User: The target is a phytoene/squalene synthase family protein from Xanthomonadaceae.

Target sequence: MKAAMNAPAAEDPPHQHPAQGQPAPGQPVQGQPVQEQALQDFAGKWRARWPEWSVAEVFVPRAQRGVAVAWAALQQELTDAAWGGTDALPGEAKLGWWMEELQGWRQGRRRHPLGLALQRQDAPWAALAASLPGLRDSRERPGDRGEAFDGLLPLAQACAAIDVSLFDPVPGQLPETAVPAIQSSLLEARLVLQGDAAVPLSVVARAMARPGEGAAVEWSRELLAQWPERFGATVPRRLWTALAHTRLQRGDAARPLSPWTALLAAWRGARN

Starting nanobody, numbered sequentially: EVQLVESGGGLVQAGGSLRLSCVASGIIFDDNYLAWYRQPPGNERDWVATIYGDEIIYADSVKGRFTVSRDNAKNTLYLQMNSLEPEDTATYYCWDGGWDIWGQGTLVTVSS

Modelled complex:
């Protein structure tokens, strides 16, 4: 069972601390080890979901690995909330909660254990929060390819800016492909979570006119055709995008890559 | 140690009522994101209800019959279940969404 049913049938995070209220004198000291263990448990949940990352991670500089997993786990929490589960309401509540959490990070408030790794990073978390209403609305099946991509544009832009802030690439401007690469990998993730429901209506219509080819297969082909040559501005992003691309090429995006295939994909992403 | 402990489950006849409790230890329920889920025998875990901020939202299958409340002084989340039906038979889980912590569950069996 995936932890990422949306409002996580499976499992999610701890921490309340000064930003939510002040401890009373004499409260038991819940120290750093409890908070750090909660972060590790959350990161472990993500790593268990994506076993191929253990292979790809060797290409991430050691100092960046913790932040890279925390950032990836946050993105999954958001996309699972938007696209997971059979009921929309718990996911909408979770996205609302994350909007408040991300806004609070600027103000020194933190409730989620991922904030132990992410809050103090100088990244545009408020821009991520601002993108969540569009992500929420994207749960509705898109009408065509353009709508599928455009609906995720604000989220992809925020993610691109956060990537740069976290992983310190060469100072300067984002490559033109950075946002499209994120859009492509987000749409692959959506296909994994929602299956046929992720496929735009126009693609479903074409697949019905041509018996023997599934709508999801046709949509996968279109995503691959639109996939940018550059997979992102930062190493962790390029690795993730390469894994997503390879899963989609295989034609079974829901199934994890073998260790060998993951290594080749990650190597391609690292050099990309 | 951070724990959520559910209680109040048991056997009840259709049409009856139960009140479930979820007591937190090691944390304070102060993140304004708490939920109840249930897992019917042999099935996936289903969402029941969520407290989010000052709002409480319910799954369609339980609206009007179930009520969520909390008692901050006791660090406890409640689920009042009325007009129970055999379809409500499940293990009920408390969840803190801010901490991503689940309780161990309490079984509710509704006989016809």
């Amino acid at each position: 069972m995936k932890a990422a049913m949306n409002a996580p049938a499976a499992e999610d995070p701890p921490h309340q601390h000064p930003a939510q209220g002040q401890p009373a004198p004499g409260q038991p000291v819940q120290g750093q080890p409890v908070q750090e263990q909660a972060l590790q448990d959350f990161a472990g949940k993500w790593r268990a979901r994506w076993p191929e990352w253990s292979v790809a991670e060797v290409f991430v500089p050691r100092a960046q690995r913790g932040v890279a997993v925390a950032w990836a786990a946050l993105q999954q929490e958001l996309t699972d909330a938007a696209w997971g589960g059979t009921d929309a309401l718990p996911g909408e509540a979770k996205l609302g909660w994350w909007m408040e959490e991300l806004q609070g990070w600027r103000q020194g408030r933190r409730r989620h254990p991922l904030g132990l790794a992410l809050q103090r990073q100088d990244a545009p978390w408020a821009a991520l929060a601002a993108s969540l209403p569009g992500l929420r609305d994207s749960r509705e099946r898109p009408g065509d390819r353009g709508e599928a991509f455009d609906g995720l544009l604000p989220l992809a832009q925020a993610c691109a800016a956060i990537d740069v802030s976290l992983f310190d690439p060469v100072p300067g401007q984002l490559p033109e492909t950075a946002v499209p690469a994120i859009q492509s990998s987000l749409l692959e993730a959506r296909l994994v979570l929602q299956g046929d429901a992720a496929v735009p209506l126009s693609v479903v219509a074409r697949a019905m006119a041509r018996p023997g080819e599934g709508a999801a297969v046709e949509w996968s082909r279109e995503l691959l055709a639109q996939w940018p040559e550059r997979f992102g501005a930062t190493v962790p992003r390029r690795l993730w995008t390469a894994l997503a691309h390879t899963r989609l090429q295989r034609g079974d995006a829901a199934r994890p890559l073998s260790p060998w295939t993951a290594l080749l994909a990650a190597w391609r992403g690292a050099r990309n | 140690e951070v724990q959520l402990v559910e209680s109040g489950g048991g056997l009840v006849q259709a049409g009856g009522s139960l009140r479930l409790s979820c007591v937190a230890s090691g944390i304070i329920f102060d993140d304004n994101y708490l939920a109840w889920y249930r897992q019917p025998p042999g099935n996936e875990r289903d969402w029941v209800a969520t407290i989010y901020g000052d709002e409480i939202i319910y799954a369609d299958s339980v609206k009007g019959r179930f009520t969520v409340s909390r008692d901050n002084a006791k660090n406890t989340l409640y689920l009042q279940m009325n007009s129970l039906e055999p379809e409500d038979t499940a293990t009920y889980y408390c969840w803190d969404g801010g901490w991503d912590i689940w309780g161990q569950g309490t079984l509710v069996t509704v006989s016809s």

Advisor: All structures and binding effects here are predictions, as none of these binders has been made or tested.

User: What do Ile28Thr and Gly98Thr do to the nanobody?

Advisor: Predicted affinity rises sharply, and both substitutions are kept. In CDR1, Ile28 has no steady contact, whereas threonine hydrogen-bonds to the target's Gln30 and rests against Val29. In CDR3, Gly98 only grazes the surface, while threonine packs against the target's Trp97 and His112 and makes a backbone hydrogen bond to the latter. The binder shifts and its Tyr52 loses two hydrogen bonds, but the new contacts apparently outweigh that.

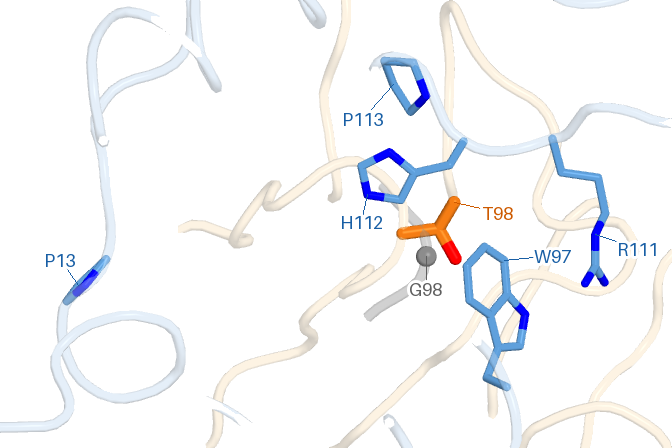
Gly98Thr near the target's Trp97 and His112, with the old side chain gray, the new one orange and target residues blue. These views use one predicted model apiece and draw its polar contacts as dashes; a bond that most other predictions lack is treated as absent in the text.

User: What about Gly26Ile with Thr98Ser?

Advisor: The predicted effect is strongly negative. Ile26 in CDR1 adds packing on the target's Val34, but Ser98 stops packing against His112, though the backbone hydrogen bond survives. Threonine's extra methyl group may matter, although the second substitution and a shifted pose cloud that reading.

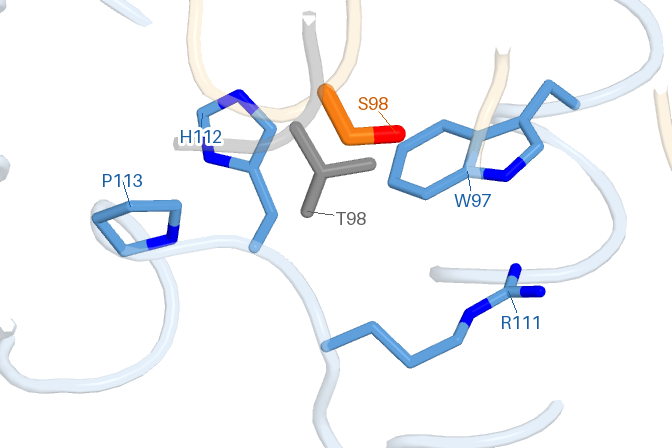
Thr98Ser beside the target's Trp97, His112 and Pro113.

User: And Tyr33Glu with Thr98Ser?

Advisor: Predicted affinity falls steeply. Tyr33 in CDR1 lies against the target's Ala93, Lys94 and Trp97 and hydrogen-bonds to the Pro90 backbone. Glutamate keeps only the Trp97 contact, and Ser98 loses hold of His112. A charged group is probably a poor replacement for a ring on this largely nonpolar patch.

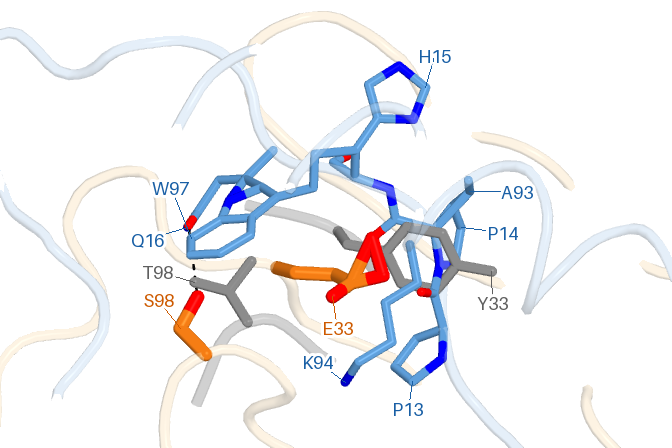
Tyr33Glu and Thr98Ser, with the target's Ala93, Lys94 and Trp97.

User: How do Ile27Leu, Asp30Met and Tyr52Lys fare?

Advisor: Predicted affinity is essentially unchanged, so they are not adopted. In CDR2, Lys52 preserves tyrosine's packing on the target's Ala93 and Trp97, adds Gly96 and forms a salt bridge with Glu100. In CDR1, Leu27 loosens the contact with the target's Gln30, while Met30 reaches the target's Gly26. Gains and losses may cancel.

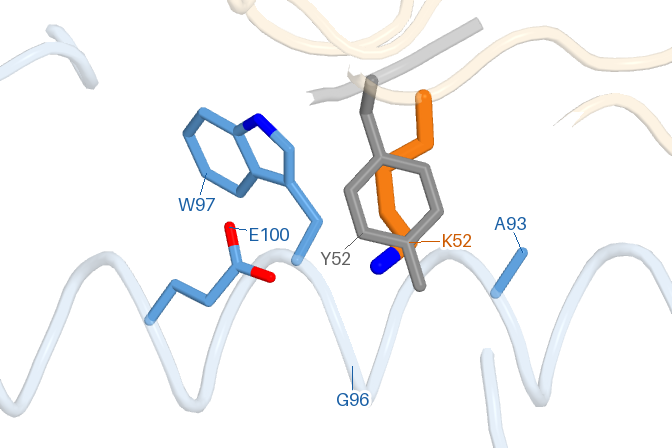
Tyr52Lys among the target's Ala93, Gly96, Trp97 and Glu100.

User: Suppose Ile27Leu comes with Ile57Lys?

Advisor: That pairing has a negative predicted effect. Ile57 in CDR2 packs against the target's Leu89, and lysine finds no steady partner. Since Leu27 also loosens from the target's Gln30 in the previous variant without a net cost, the lost hydrophobic contact is the likelier cause.

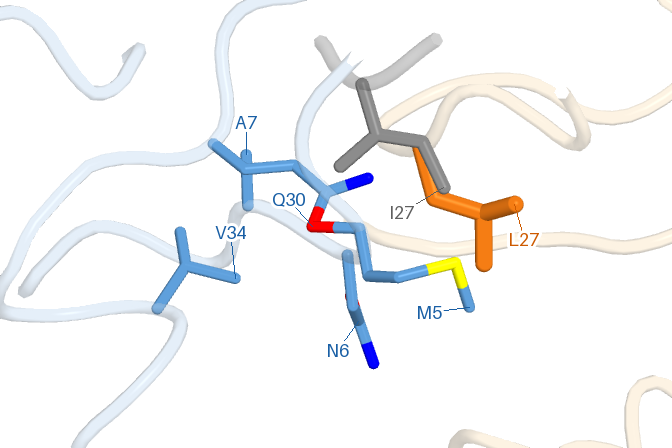
Ile27Leu near the target's Gln30 and Val34.

User: What happens with Gly26Asn and Ile57Leu?

Advisor: The predicted effect is neutral, and the best design so far stays. Asn26, like glycine, merely brushes the target's Val34. Leu57 maintains the packing on Leu89, suggesting that either branched hydrophobic side chain can serve.

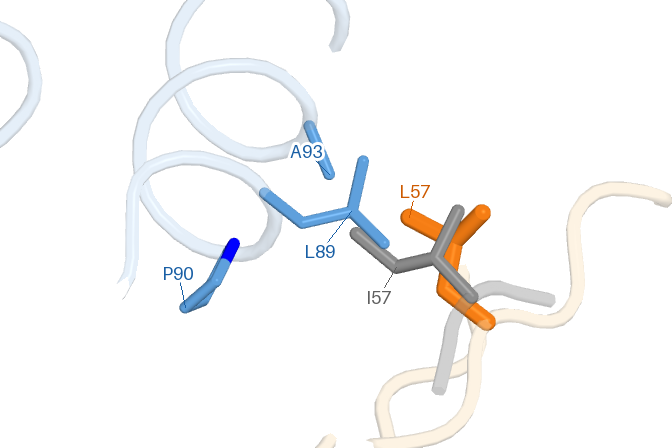
Ile57Leu beside the target's Leu89, Pro90 and Ala93.

User: And Ile57Gln with Ile101Thr?

Advisor: There is a large fall in predicted affinity. Polar Gln57 hardly reaches the target's Leu89. The binder's position 101, in CDR3, has no steady target contact before or after, so the contacts may not explain the full loss.

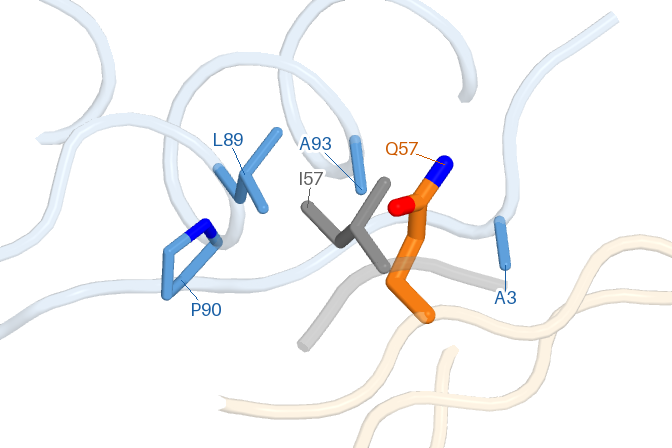
Ile57Gln near the target's Leu89, Pro90 and Ala93.

User: What comes of Gly26Leu, Gly97Pro and Thr98Asp?

Advisor: The predicted effect is strongly negative, and no reliable binding arrangement emerges. Proline might constrain CDR3, while aspartate puts a charge where threonine packs against the target's Trp97 and His112. Neither idea can be separated from the change at the binder's position 26.

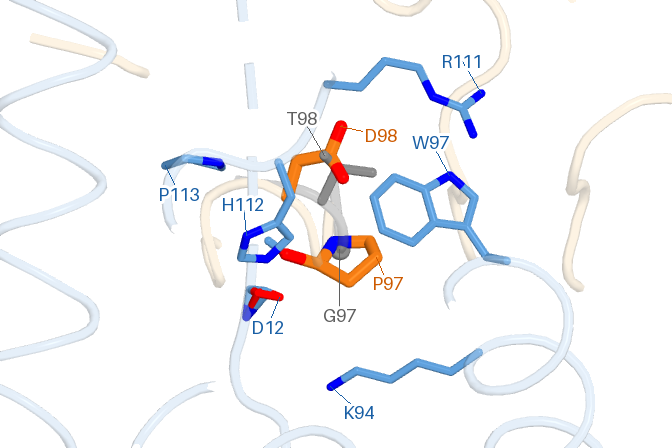
Thr98Asp and Gly97Pro, with the target's Lys94, Trp97 and His112.

User: How about Asp31Leu, Tyr58Leu and Gly97Ser?

Advisor: Predicted affinity holds level, and none is retained. In CDR1, Leu31 gives up aspartate's salt bridge and backbone hydrogen bond to the target's Arg111, but still packs there and keeps the backbone bond to Trp97. Leu58 in CDR2 loses a faint contact with the target's Leu89, and Ser97 gains a hydrogen bond to Lys94. The salt bridge seems dispensable, or else compensated.

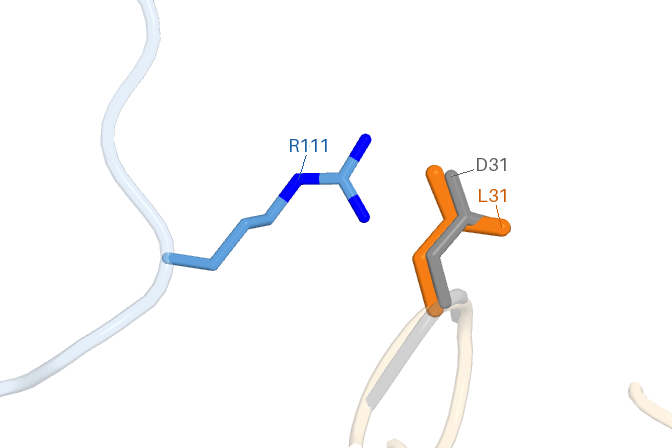
Asp31Leu next to the target's Arg111.

User: What do Tyr52Val and Asp100Trp do?

Advisor: Predicted affinity falls a long way, leaving the binder's placement uncertain. Asp100 in CDR3 packs on the target's Phe42 and forms a salt bridge with Lys45, which tryptophan cannot do. Valine may also be too short to replace Tyr52 against the target's Ala93 and Trp97.

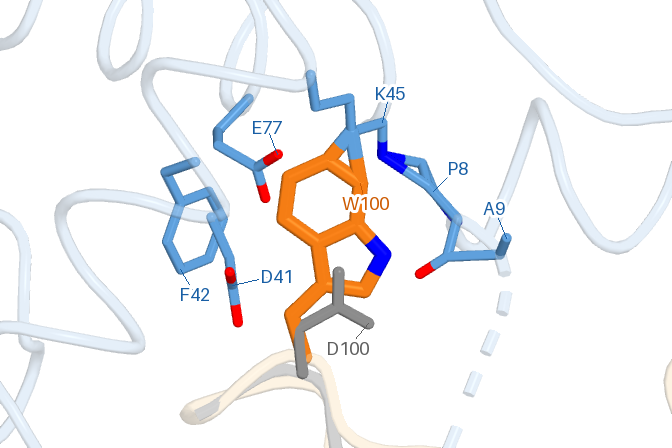
Asp100Trp near the target's Phe42 and Lys45.

User: And Tyr52Leu with Trp99Ser?

Advisor: The effect is predicted to be strongly negative, again without a dependable model of the complex. Trp99 in CDR3 spans the target's Gln30, Val34, Gln35, Ala38 and Pro113, far more than serine could cover. Losing the Tyr52 ring may add to the cost.

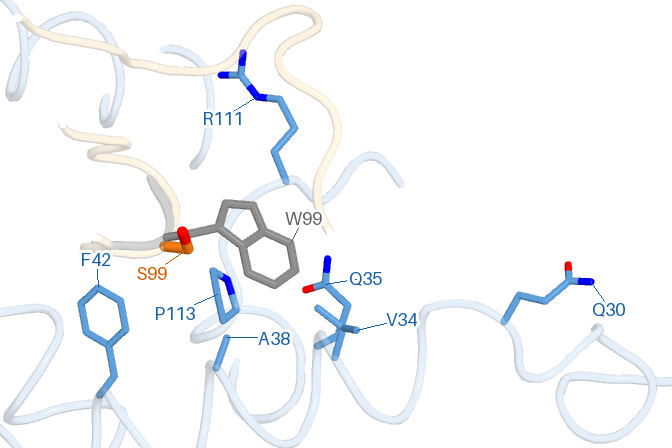
Trp99Ser, with the target's Gln30, Val34, Ala38 and Pro113.

User: What about Asp30Asn and Ile57Arg?

Advisor: Predicted affinity falls. Asn30 loses only a marginal contact with the target's Gln30. Arg57 skims Leu89 and Glu92 without forming a salt bridge, so it seems to surrender hydrophobic packing for little return.

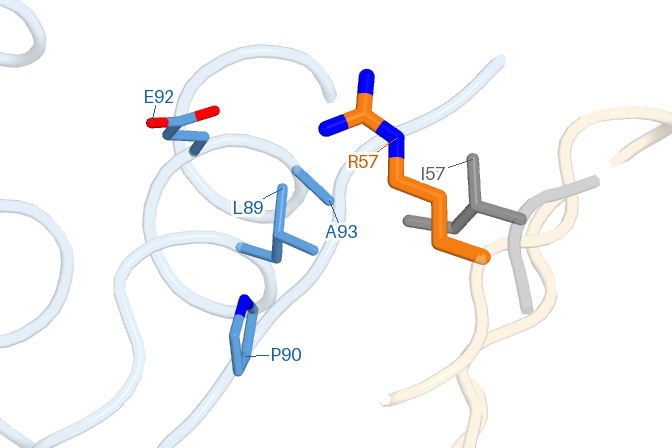
Ile57Arg near the target's Leu89 and Glu92.

User: How do Asp31Gly, Gly53Asp and Trp99Tyr fare?

Advisor: The predicted effect is positive, making this the best design so far. Gly31 retains the backbone hydrogen bonds to the target's Trp97 and Arg111. The salt bridge to Arg111 passes to Asp53 in CDR2, where glycine had no steady contact, though this brings a like charge near the target's Glu100. Tyr99 covers less than tryptophan but still packs on Gln30, Ala38 and Pro113. The relocated bridge may help, but the credit belongs to the three together.

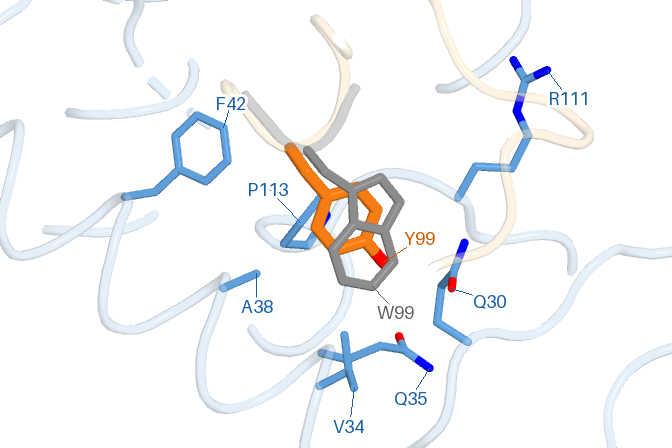
Trp99Tyr beside the target's Gln30, Ala38 and Pro113.

User: From there, what do Tyr33Ile, Ile57Arg and Asp100Asn do?

Advisor: Predicted affinity falls sharply. Ile33 loses the target's Ala93 and Pro90, and Asn100 trades the Lys45 salt bridge for hydrogen bonds to Lys45 and Glu77. Arg57 does pack on Leu89 here, but in the shifted pose the binder's Asp53 parts from Arg111. New hydrogen bonds apparently cannot make up for a ring and two salt bridges.

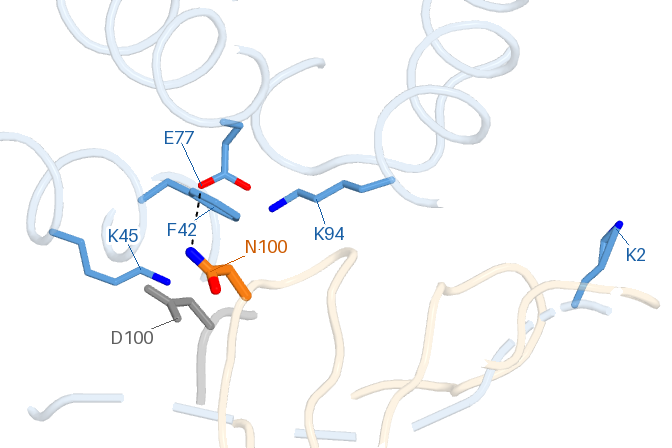
Asp100Asn with the target's Phe42, Lys45 and Glu77.

User: And Tyr33Lys with Tyr58Leu?

Advisor: The predicted effect is heavily negative, and the binder cannot be placed with confidence. Tyr58Leu appears earlier in a neutral variant, so suspicion falls on Lys33, which removes the ring and could bring a positive charge close to the target's Lys94.

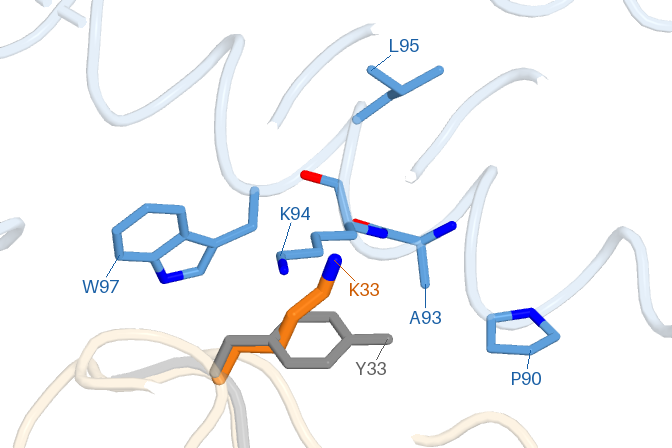
Tyr33Lys laid onto the earlier design's pose, near the target's Ala93, Lys94 and Trp97.

User: What happens with Tyr33Phe and Glu55Lys?

Advisor: Predicted affinity rises, and both carry forward. Phe33 loses the hydrogen bond to the target's Pro90 but keeps the packing on Ala93, Lys94 and Trp97, suggesting that the ring matters more than the hydroxyl. In CDR2, Glu55 has no steady contact, whereas lysine forms a salt bridge with the target's Glu100, perhaps easing that residue's repulsion of the binder's Asp53.

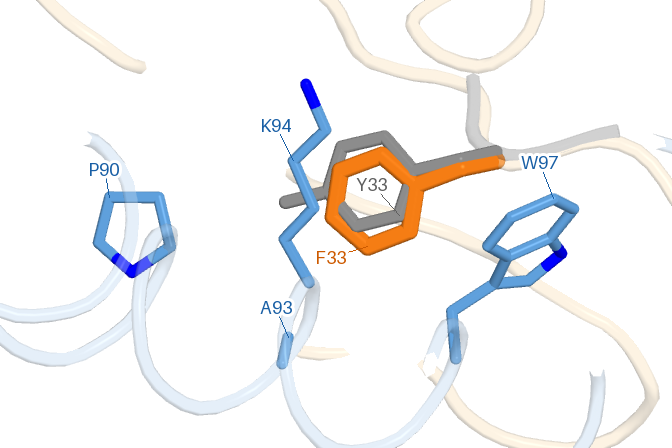
Tyr33Phe against the target's Pro90, Ala93, Lys94 and Trp97.

User: How about Thr50Leu, Tyr52Leu and Asp53Gly?

Advisor: These CDR2 substitutions have a negative predicted effect. Leu50 firms up a light contact with the target's Pro90, but Leu52 keeps only Trp97, losing Ala93 and Gly96, and Gly53 gives up the Arg111 salt bridge. As the pose shifts, the binder's Lys55 and Ile57 also lose their partners, which probably adds to the cost.

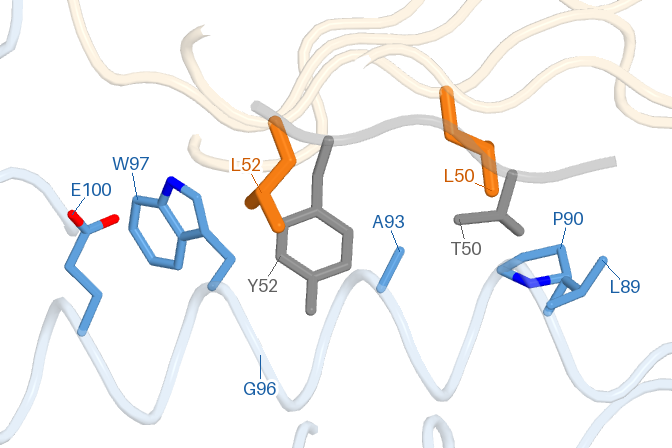
Tyr52Leu and Thr50Leu, with the target's Pro90, Ala93, Gly96 and Trp97.

User: Which design is best overall, and what does this target want?

Advisor: The best combines Ile28Thr, Asp31Gly, Tyr33Phe, Gly53Asp, Glu55Lys, Gly98Thr and Trp99Tyr. Its predicted affinity is far above the starting nanobody's, and its interface is modelled with confidence.

Its sequence: EVQLVESGGGLVQAGGSLRLSCVASGITFDGNFLAWYRQPPGNERDWVATIYDDKIIYADSVKGRFTVSRDNAKNTLYLQMNSLEPEDTATYYCWDGTYDIWGQGTLVTVSS

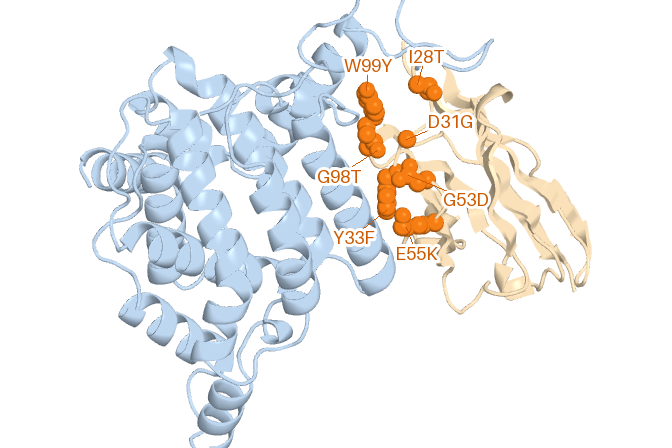
The final complex, with the target pale blue, the binder pale orange and side chains that differ from the start as orange spheres.

The predictions favor a binder built around the target's Trp97, with an aromatic ring at binder position 33, tyrosine or possibly lysine at 52, and threonine at 98, which also engages His112. They favor another ring at 99, against the target's Ala38 and Pro113, and isoleucine or leucine at 57, which joins framework Trp47 on Leu89. The binder's Thr28 and Gly31 contribute backbone hydrogen bonds, and its Asp53, Lys55 and Asp100 pair with the target's Arg111, Glu100 and Lys45, respectively.

The predictions argue against nonaromatic residues at binder position 33, valine or leucine at 52, polar or charged residues at 57, serine at 98 or 99, and removing the charge at 100. Because every variant combines substitutions, the preferences seen repeatedly, at 33, 52, 57 and 98, are the best supported.